# Fitting a nanobody to a leucine patch on a Burkholderiales transcriptional regulator

A binder at this site has to cover hydrophobic side chains while accommodating the charges beside them. The target, a transcriptional regulator from Burkholderiales (possibly one domain of it), presents helical leucines bordered by arginine, lysine and acidic residues.

Target sequence: MNEHPVEKAAALLGGYKALADRLGVSKSAVHQWKAEGRQVPPEHCPEIERLTLGAVRCEELNDKVDWAFVRRAGGQIPPCDEESVGGVPSPPK

Starting nanobody: QVQLQESGGGLVQAGGSLRLSCAASEHTLRSIISGWFRQAPGKEREFVAAIGVYTGVAYYADSVKGRFTISRDNAKRTQYLQMSSLKPEDTAVYYCAAVMSPYYNPGPPLRIYWGQGTQVTVSS

Co-folded model of the target and the binder:
């Protein structure tokens, strides 16, 4: 019924090896995140959301972190960039 | 310096269709994921759709499932959003996005590139 969010991320990025390589972890670590009682470590969740263009959300990946606070405030897990308060979708640089 | 450029926006009556296109200004990077976002006045930017370039697997926001289709023509390096059964609530500025990598990837992180936006207005 529901596809695991790690599965969605892997499908978008081209497979589990592609996802693992982009996060700098082993393929087996990514597979283990799907095990019962496991979640994606918080430090990887913003990068997965960023790389999947928001198709996979931090909240889907890990429910132990108050992601609403992180998005709203200067609380710093590296933000899911370009979505910080007041940011624009295509900031000119 | 990659820039994305949308086209195909405009005014359309409810129930109508539009096809948005998005192309990159240069070919020094390859797309890994293509996507579309939208932002209506007074609302936060919202995810619309994304497609894995290599897998062809697509995901959609619930509000557009069954009405919008994301696709990519890899030979033309162009991504599309086919919008059908348009509703007034689809009125927004639509932005294309791409997650891109160098063809030679010595290990830098992927980067996200954004278009400038194209207005879609759906009249009742």
């Amino acid at each position: 019924m529901n596809e695991h969010p790690v599965e969605k991320a892997a499908a978008l990025l081209g497979g589990y090896k592609a996802l693992a390589d982009r996060l700098g972890v082993s393929k087996s670590a990514v597979h283990q995140w799907k095990a019962e009682g496991r979640q994606v470590p918080p430090e990887h969740c913003p990068e997965i959301e960023r790389l999947t263009l928001g198709a996979v959300r931090c909240e889907e990946l890990n429910d132990k972190v108050d992601w609403a606070f992180v998005r709203r405030a200067g609380g710093q897990i590296p933000p899911c960039d370009e979505e910080s308060v007041g940011g624009v979708p295509s900031p000119p640089k | 310096q990659v820039q994305l450029q949308e086209s195909g926006g405009g005014l359309v009556q409810a129930g109508g269709s539009l096809r948005l296109s998005c192309a990159a200004s240069e070919h020094t990077l390859r797309s890994i994921i293509s996507g579309w976002f939208r932002q209506a006045p007074g609302k936060e930017r919202e995810f619309v759709a994304a497609i894995g370039v290599y897998t062809g697997v697509a995901y959609y926001a619930d509000s557009v499932k069954g009405r919008f289709t994301i696709s990519r023509d890899n030979a033309k390096r162009t991504q599309y959003l086919q919008m059908s059964s348009l509703k007034p609530e689809d009125t927004a500025v639509y932005y294309c996005a791409a997650v891109m990598s160098p063809y030679y990837n010595p290990g830098p992180p992927l980067r996200i590139y954004w278009g400038q936006g194209t207005q879609v207005t759906v009249s009742s």

Every structure and binding outcome described here was computationally predicted, not measured. Numbering is sequential along each chain, and residues belong to the nanobody unless labelled as the target's. Each mutant was compared with the parent sequence, meaning the best design at that point.

## CDR3 and CDR2 around the leucine patch

I112→T replaced a CDR3 isoleucine that lay against target R50 and L53. The modelled interaction got stronger, and the mutation was carried forward. T112 hydrogen-bonded to target R50, while the pose shifted and I32 lost contact with target L13. A small hydroxyl-bearing residue probably suited this charged border better than a hydrocarbon.

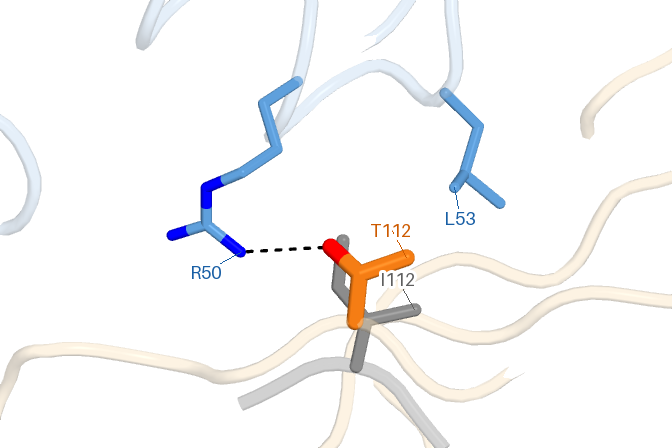
I112→T beside target R50 and L53, with the old side chain gray, the new one orange and target residues blue. In every panel, a dashed line is a polar contact in that particular model; the text follows the consensus of the predictions, so the two can differ.

V57→T altered a CDR2 valine resting on target A11. The mutant scored below the parent sequence. Threonine touched the same alanine, so the contacts did not explain the difference.

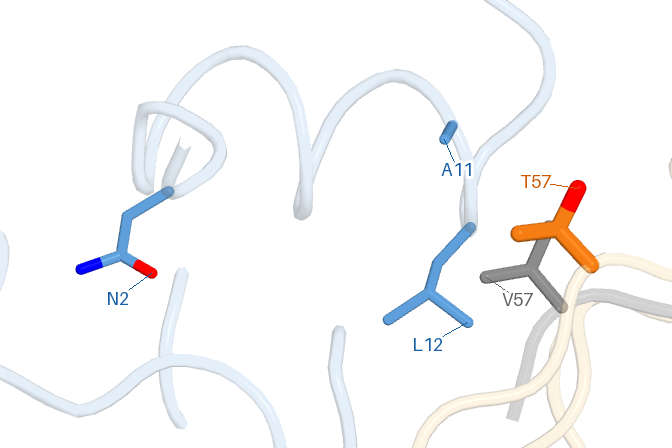
V57→T with target N2, A11 and L12.

L110→Y changed a CDR3 leucine that contacted target R22 and L51 and hydrogen-bonded through its backbone to target R50. It was predicted to destabilize the complex. Tyrosine kept those contacts and added a hydrogen bond to target R22, but the pose moved. Accommodating the ring may have cost more than the bond returned.

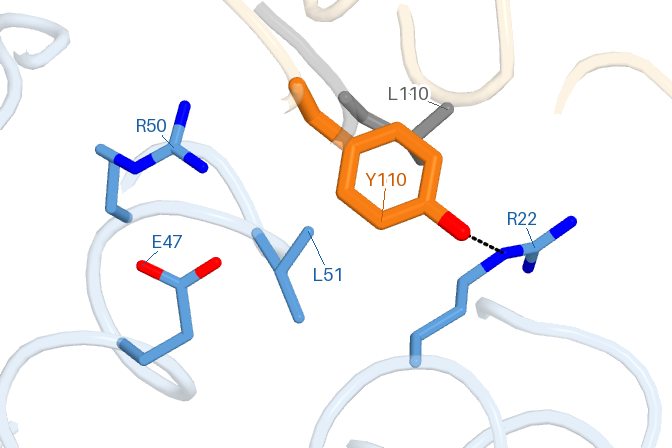
L110→Y with target R22, E47, R50 and L51.

## CDR1 and CDR3 facing target L51 and L53

I33→Y/G35→Q enlarged two CDR1 residues: I33 sat on target L12, L13 and L53, while G35 grazed target L53. The mutant scored far below the parent sequence and could not be placed reliably on the target. Crowding over the leucines was a plausible cause, although neither mutation was tested alone.

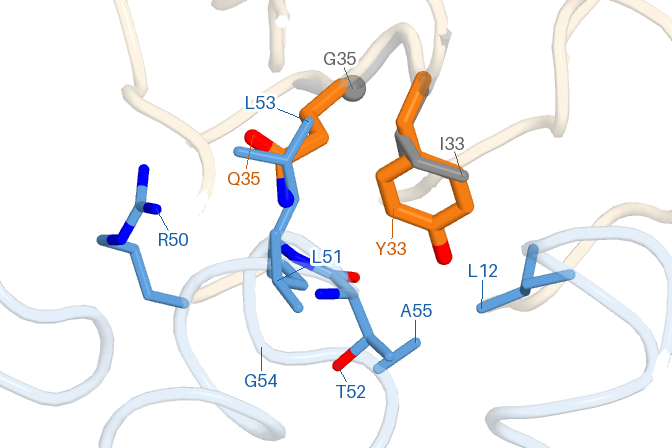
I33→Y/G35→Q overlaid on the parent's pose, with target L12, L51, L53 and neighbouring residues.

L110→F returned to the leucine lying against target R22 and L51, with its backbone bond to target R50. The modelled interaction got weaker, though all these contacts persisted. Together with the tyrosine result, this suggested that leucine's branched shape fitted better than a flat aromatic ring.

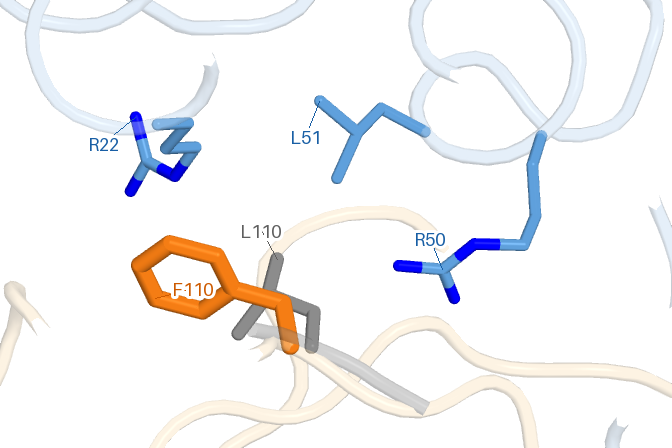
L110→F with target R22, R50 and L51.

G107→A/T112→Q changed a CDR3 glycine that brushed target R22 and the threonine bonded to target R50. This pair was inferior by the score. A107 made no consistent contact, while Q112 bonded to the backbone of target R50 and touched target L53 and C80. In the shifted pose I32 regained target L13, but F47 lost target G54 and V99 lost target L51. The longer glutamine may have displaced its neighbours, though its effect could not be separated from alanine's.

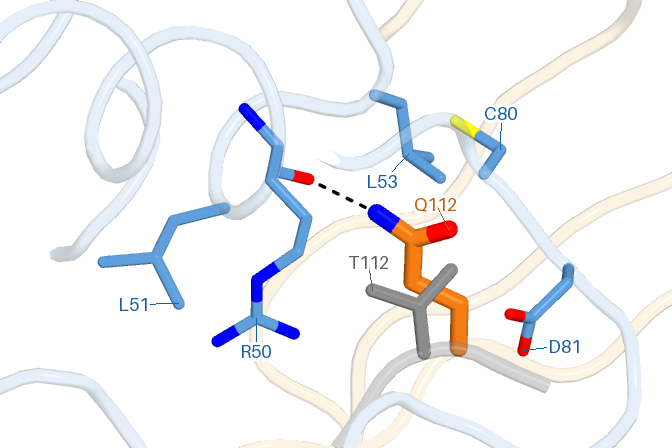
T112→Q with target R50, L51, L53, C80 and D81.

I33→V trimmed one carbon from the CDR1 residue covering target L12, L13 and L53. The mutant scored above the parent sequence and replaced it. Valine reached the same leucines from an adjusted pose, so a smaller branched side chain perhaps let the surfaces settle together more comfortably.

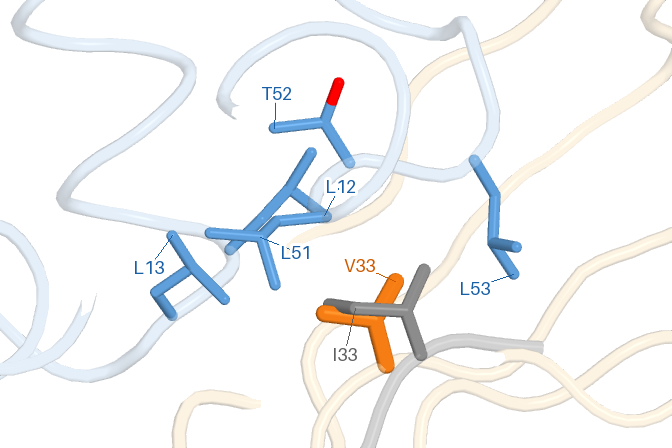
I33→V with target L12, L13, L51, T52 and L53.

## CDR2 along the target's first helix

G52→V/Y59→E altered two CDR2 positions. G52 had only marginal contact with target L12, whereas Y59 lay across target E3, K8 and L12 and hydrogen-bonded to that glutamate. The modelled interaction became far weaker, with no dependable pose. Added bulk at position 52, added charge at 59, or both could have been responsible.

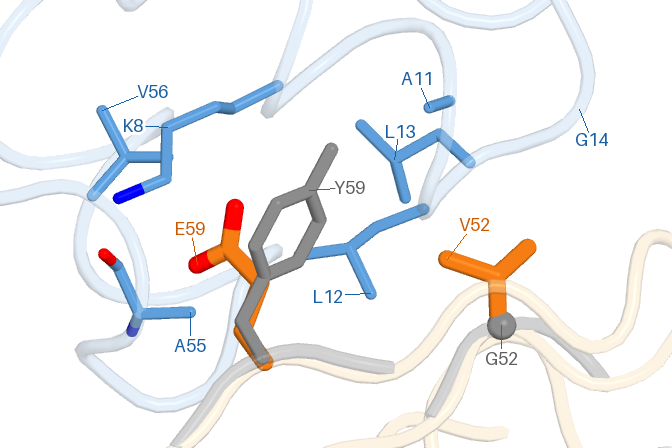
G52→V/Y59→E overlaid on the parent's pose, with target K8, A11, L12 and nearby residues.

Y59→E alone replaced the tyrosine spanning target E3, K8 and L12. It was predicted to destabilize the complex greatly. The pose shifted, and glutamate touched target K8, L12 and A55 but sat near target E3 without the former hydrogen bond. Charge repulsion and loss of the ring probably both contributed, and a large penalty evidently did not require G52→V.

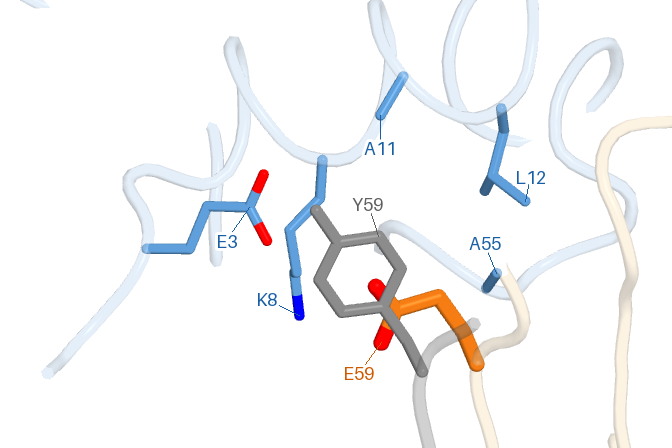
Y59→E with target E3, K8, A11, L12 and A55.

## CDR1 near target L53 and R22

S34→V/G35→A changed two CDR1 residues that only skimmed target L53. The mutant scored level with the parent sequence and was not kept. A35 now rested against that leucine while V34 stayed peripheral, so the extra contact apparently added little.

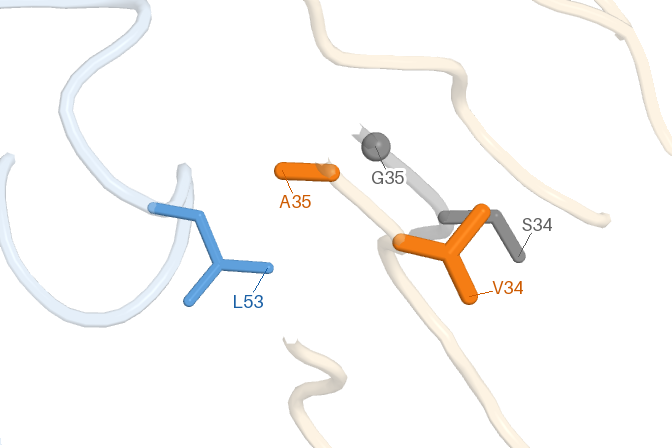
S34→V/G35→A with target L53.

I32→Y/S101→G replaced a CDR1 isoleucine, which touched target L13 in this parent's model, and a CDR3 serine that grazed target R22. The pair was superior by the score and became the parent sequence. Y32 hydrogen-bonded to target R22, and G101 had no persistent contact. Tyrosine's reach to the arginine may have helped, as may altered loop flexibility from glycine, but no mutant separated them.

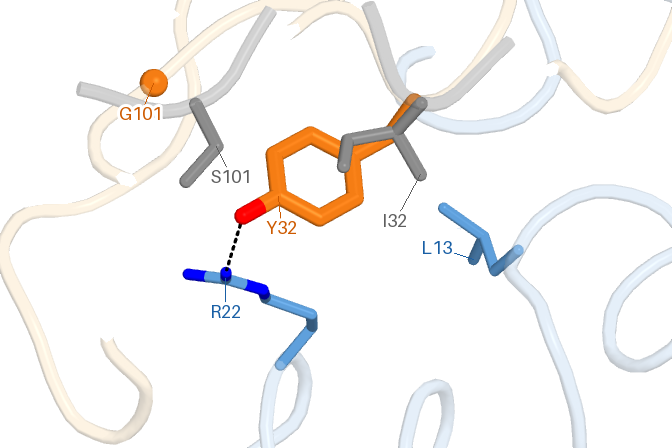
I32→Y/S101→G with target L13 and R22.

S34→A removed the hydroxyl from a serine at the fringe of target L53. The modelled interaction was essentially unchanged, and serine was retained. Alanine remained just as peripheral, which likely explained the tolerance.

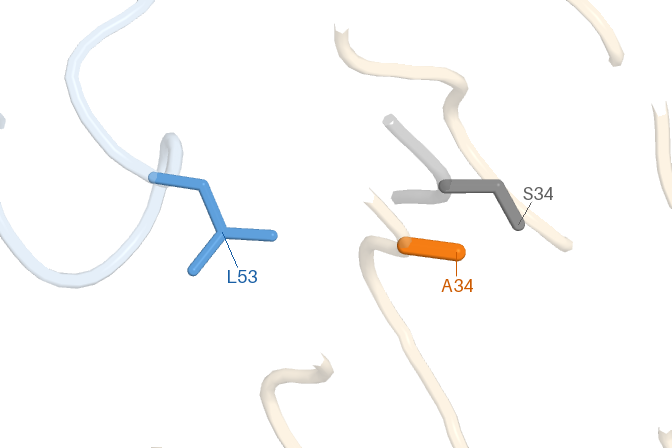
S34→A with target L53.

## Loop residues near target R50, A11 and L12

R111→E reversed the charge of a CDR3 residue in slight contact with target R50. The score hardly moved, and the parent sequence stood. Although opposite charges can attract, glutamate also only brushed that arginine and formed no salt bridge.

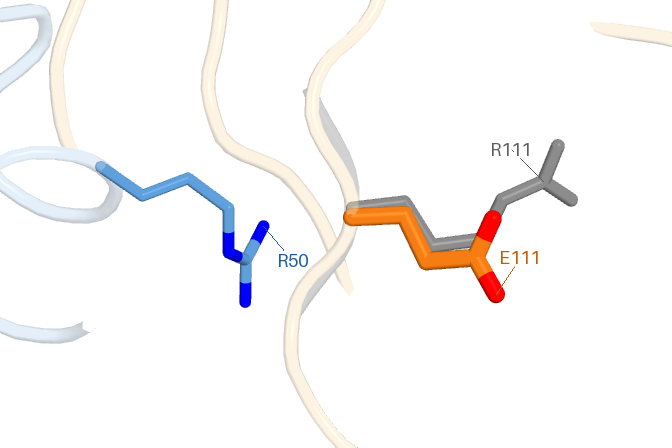
R111→E with target R50.

V57→T/R111→E combined mutations at the valine on target A11 and the arginine skirting target R50. The mutant scored about the same as the parent sequence and was set aside. Contacts at both positions were unchanged. The earlier penalty for V57→T did not recur, so it may have depended on the surrounding sequence.

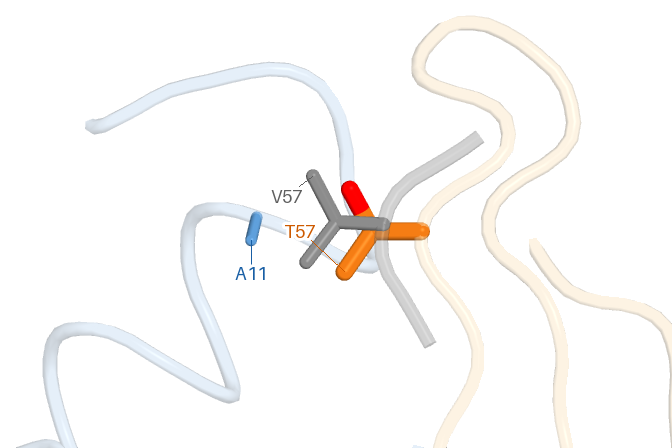
V57→T with target A11.

I51→S put a small polar residue in place of a CDR2 isoleucine that scarcely reached target L12. Predicted complex stability stayed about the same, and isoleucine was kept. Serine was equally marginal, suggesting that this side chain contributed little to the interface.

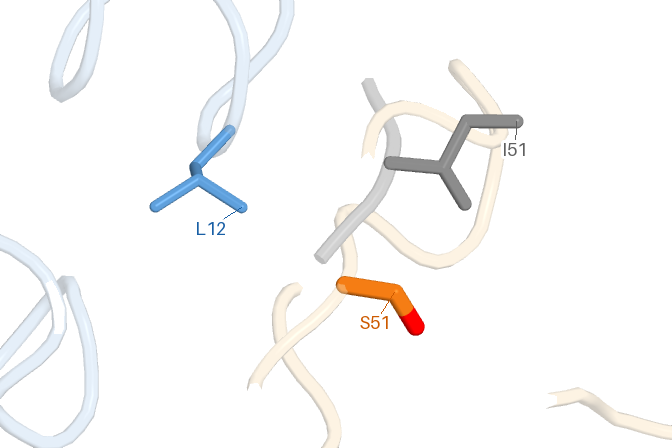
I51→S with target L12.

## The CDR1 and CDR3 backbones

V33→P replaced the valine that by then contacted target L12, L13, T52 and L53. The mutant was far inferior by the score. Proline retained only target L12 and L13. Y32 gained contact with target L13, but V57 left target A11 and T112 lost its bond to target R50. Proline's constrained backbone probably disturbed how CDR1 sat across the patch.

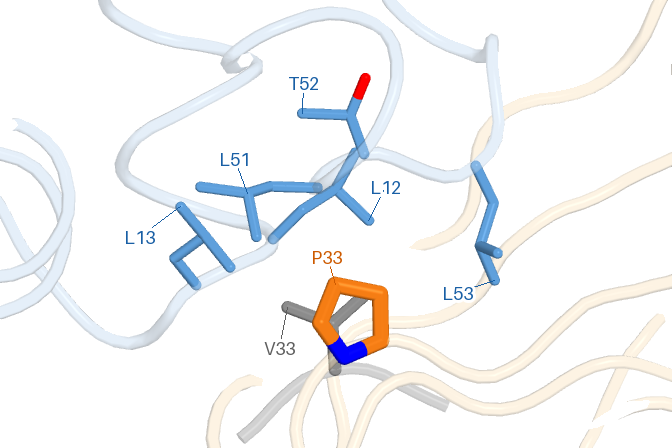
V33→P with target L12, L13, L51, T52 and L53.

P108→G/R111→E changed CDR3 residues that lightly touched target R22 and R50, respectively. The modelled interaction was about as strong as before, and the pair was not adopted. The backbones of G108 and P106 hydrogen-bonded to target R22, Y32 also leaned on that arginine, and E111 stayed peripheral. The cost of ordering a more flexible loop may have offset the new bonds.

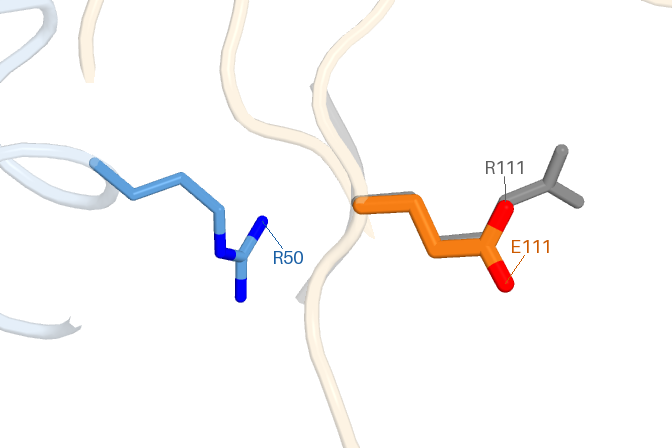
R111→E with target R50.

## The whole interface

The best design carried I32→Y/I33→V/S101→G/I112→T. It scored far above the starting nanobody, and its interface was predicted with confidence.

Final sequence: QVQLQESGGGLVQAGGSLRLSCAASEHTLRSYVSGWFRQAPGKEREFVAAIGVYTGVAYYADSVKGRFTISRDNAKRTQYLQMSSLKPEDTAVYYCAAVMGPYYNPGPPLRTYWGQGTQVTVSS

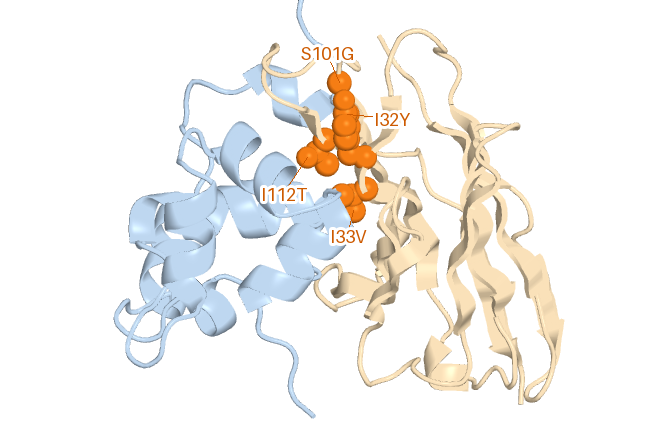
The final complex, with the target pale blue, the nanobody pale orange and side chains differing from the start as orange spheres.

The predictions favored compact hydrophobic side chains over the target's leucines, particularly valine at 33 and leucine at 110. F37, A97 and V99 also covered target L53, and F47 lay on target G54 and A55, although these positions were never varied.

Around that centre, the models favored uncharged hydrogen-bonding partners: tyrosine at 59 for target E3, threonine at 112 for target R50, and tyrosine at 32, tested only alongside G101, for target R22. T55 bonded to the backbone of target A11 and N105 to target D21, but their importance was untested.

The predictions argued against aromatic rings at 110, proline at 33 and glutamate at 59, as well as the paired enlargements at 33/35 and 107/112. Positions 34, 51, 108 and 111 tolerated the mutations tried without benefit. Added contacts alone did not ensure stronger predicted binding, and preserving the fit over the leucines appeared to matter more.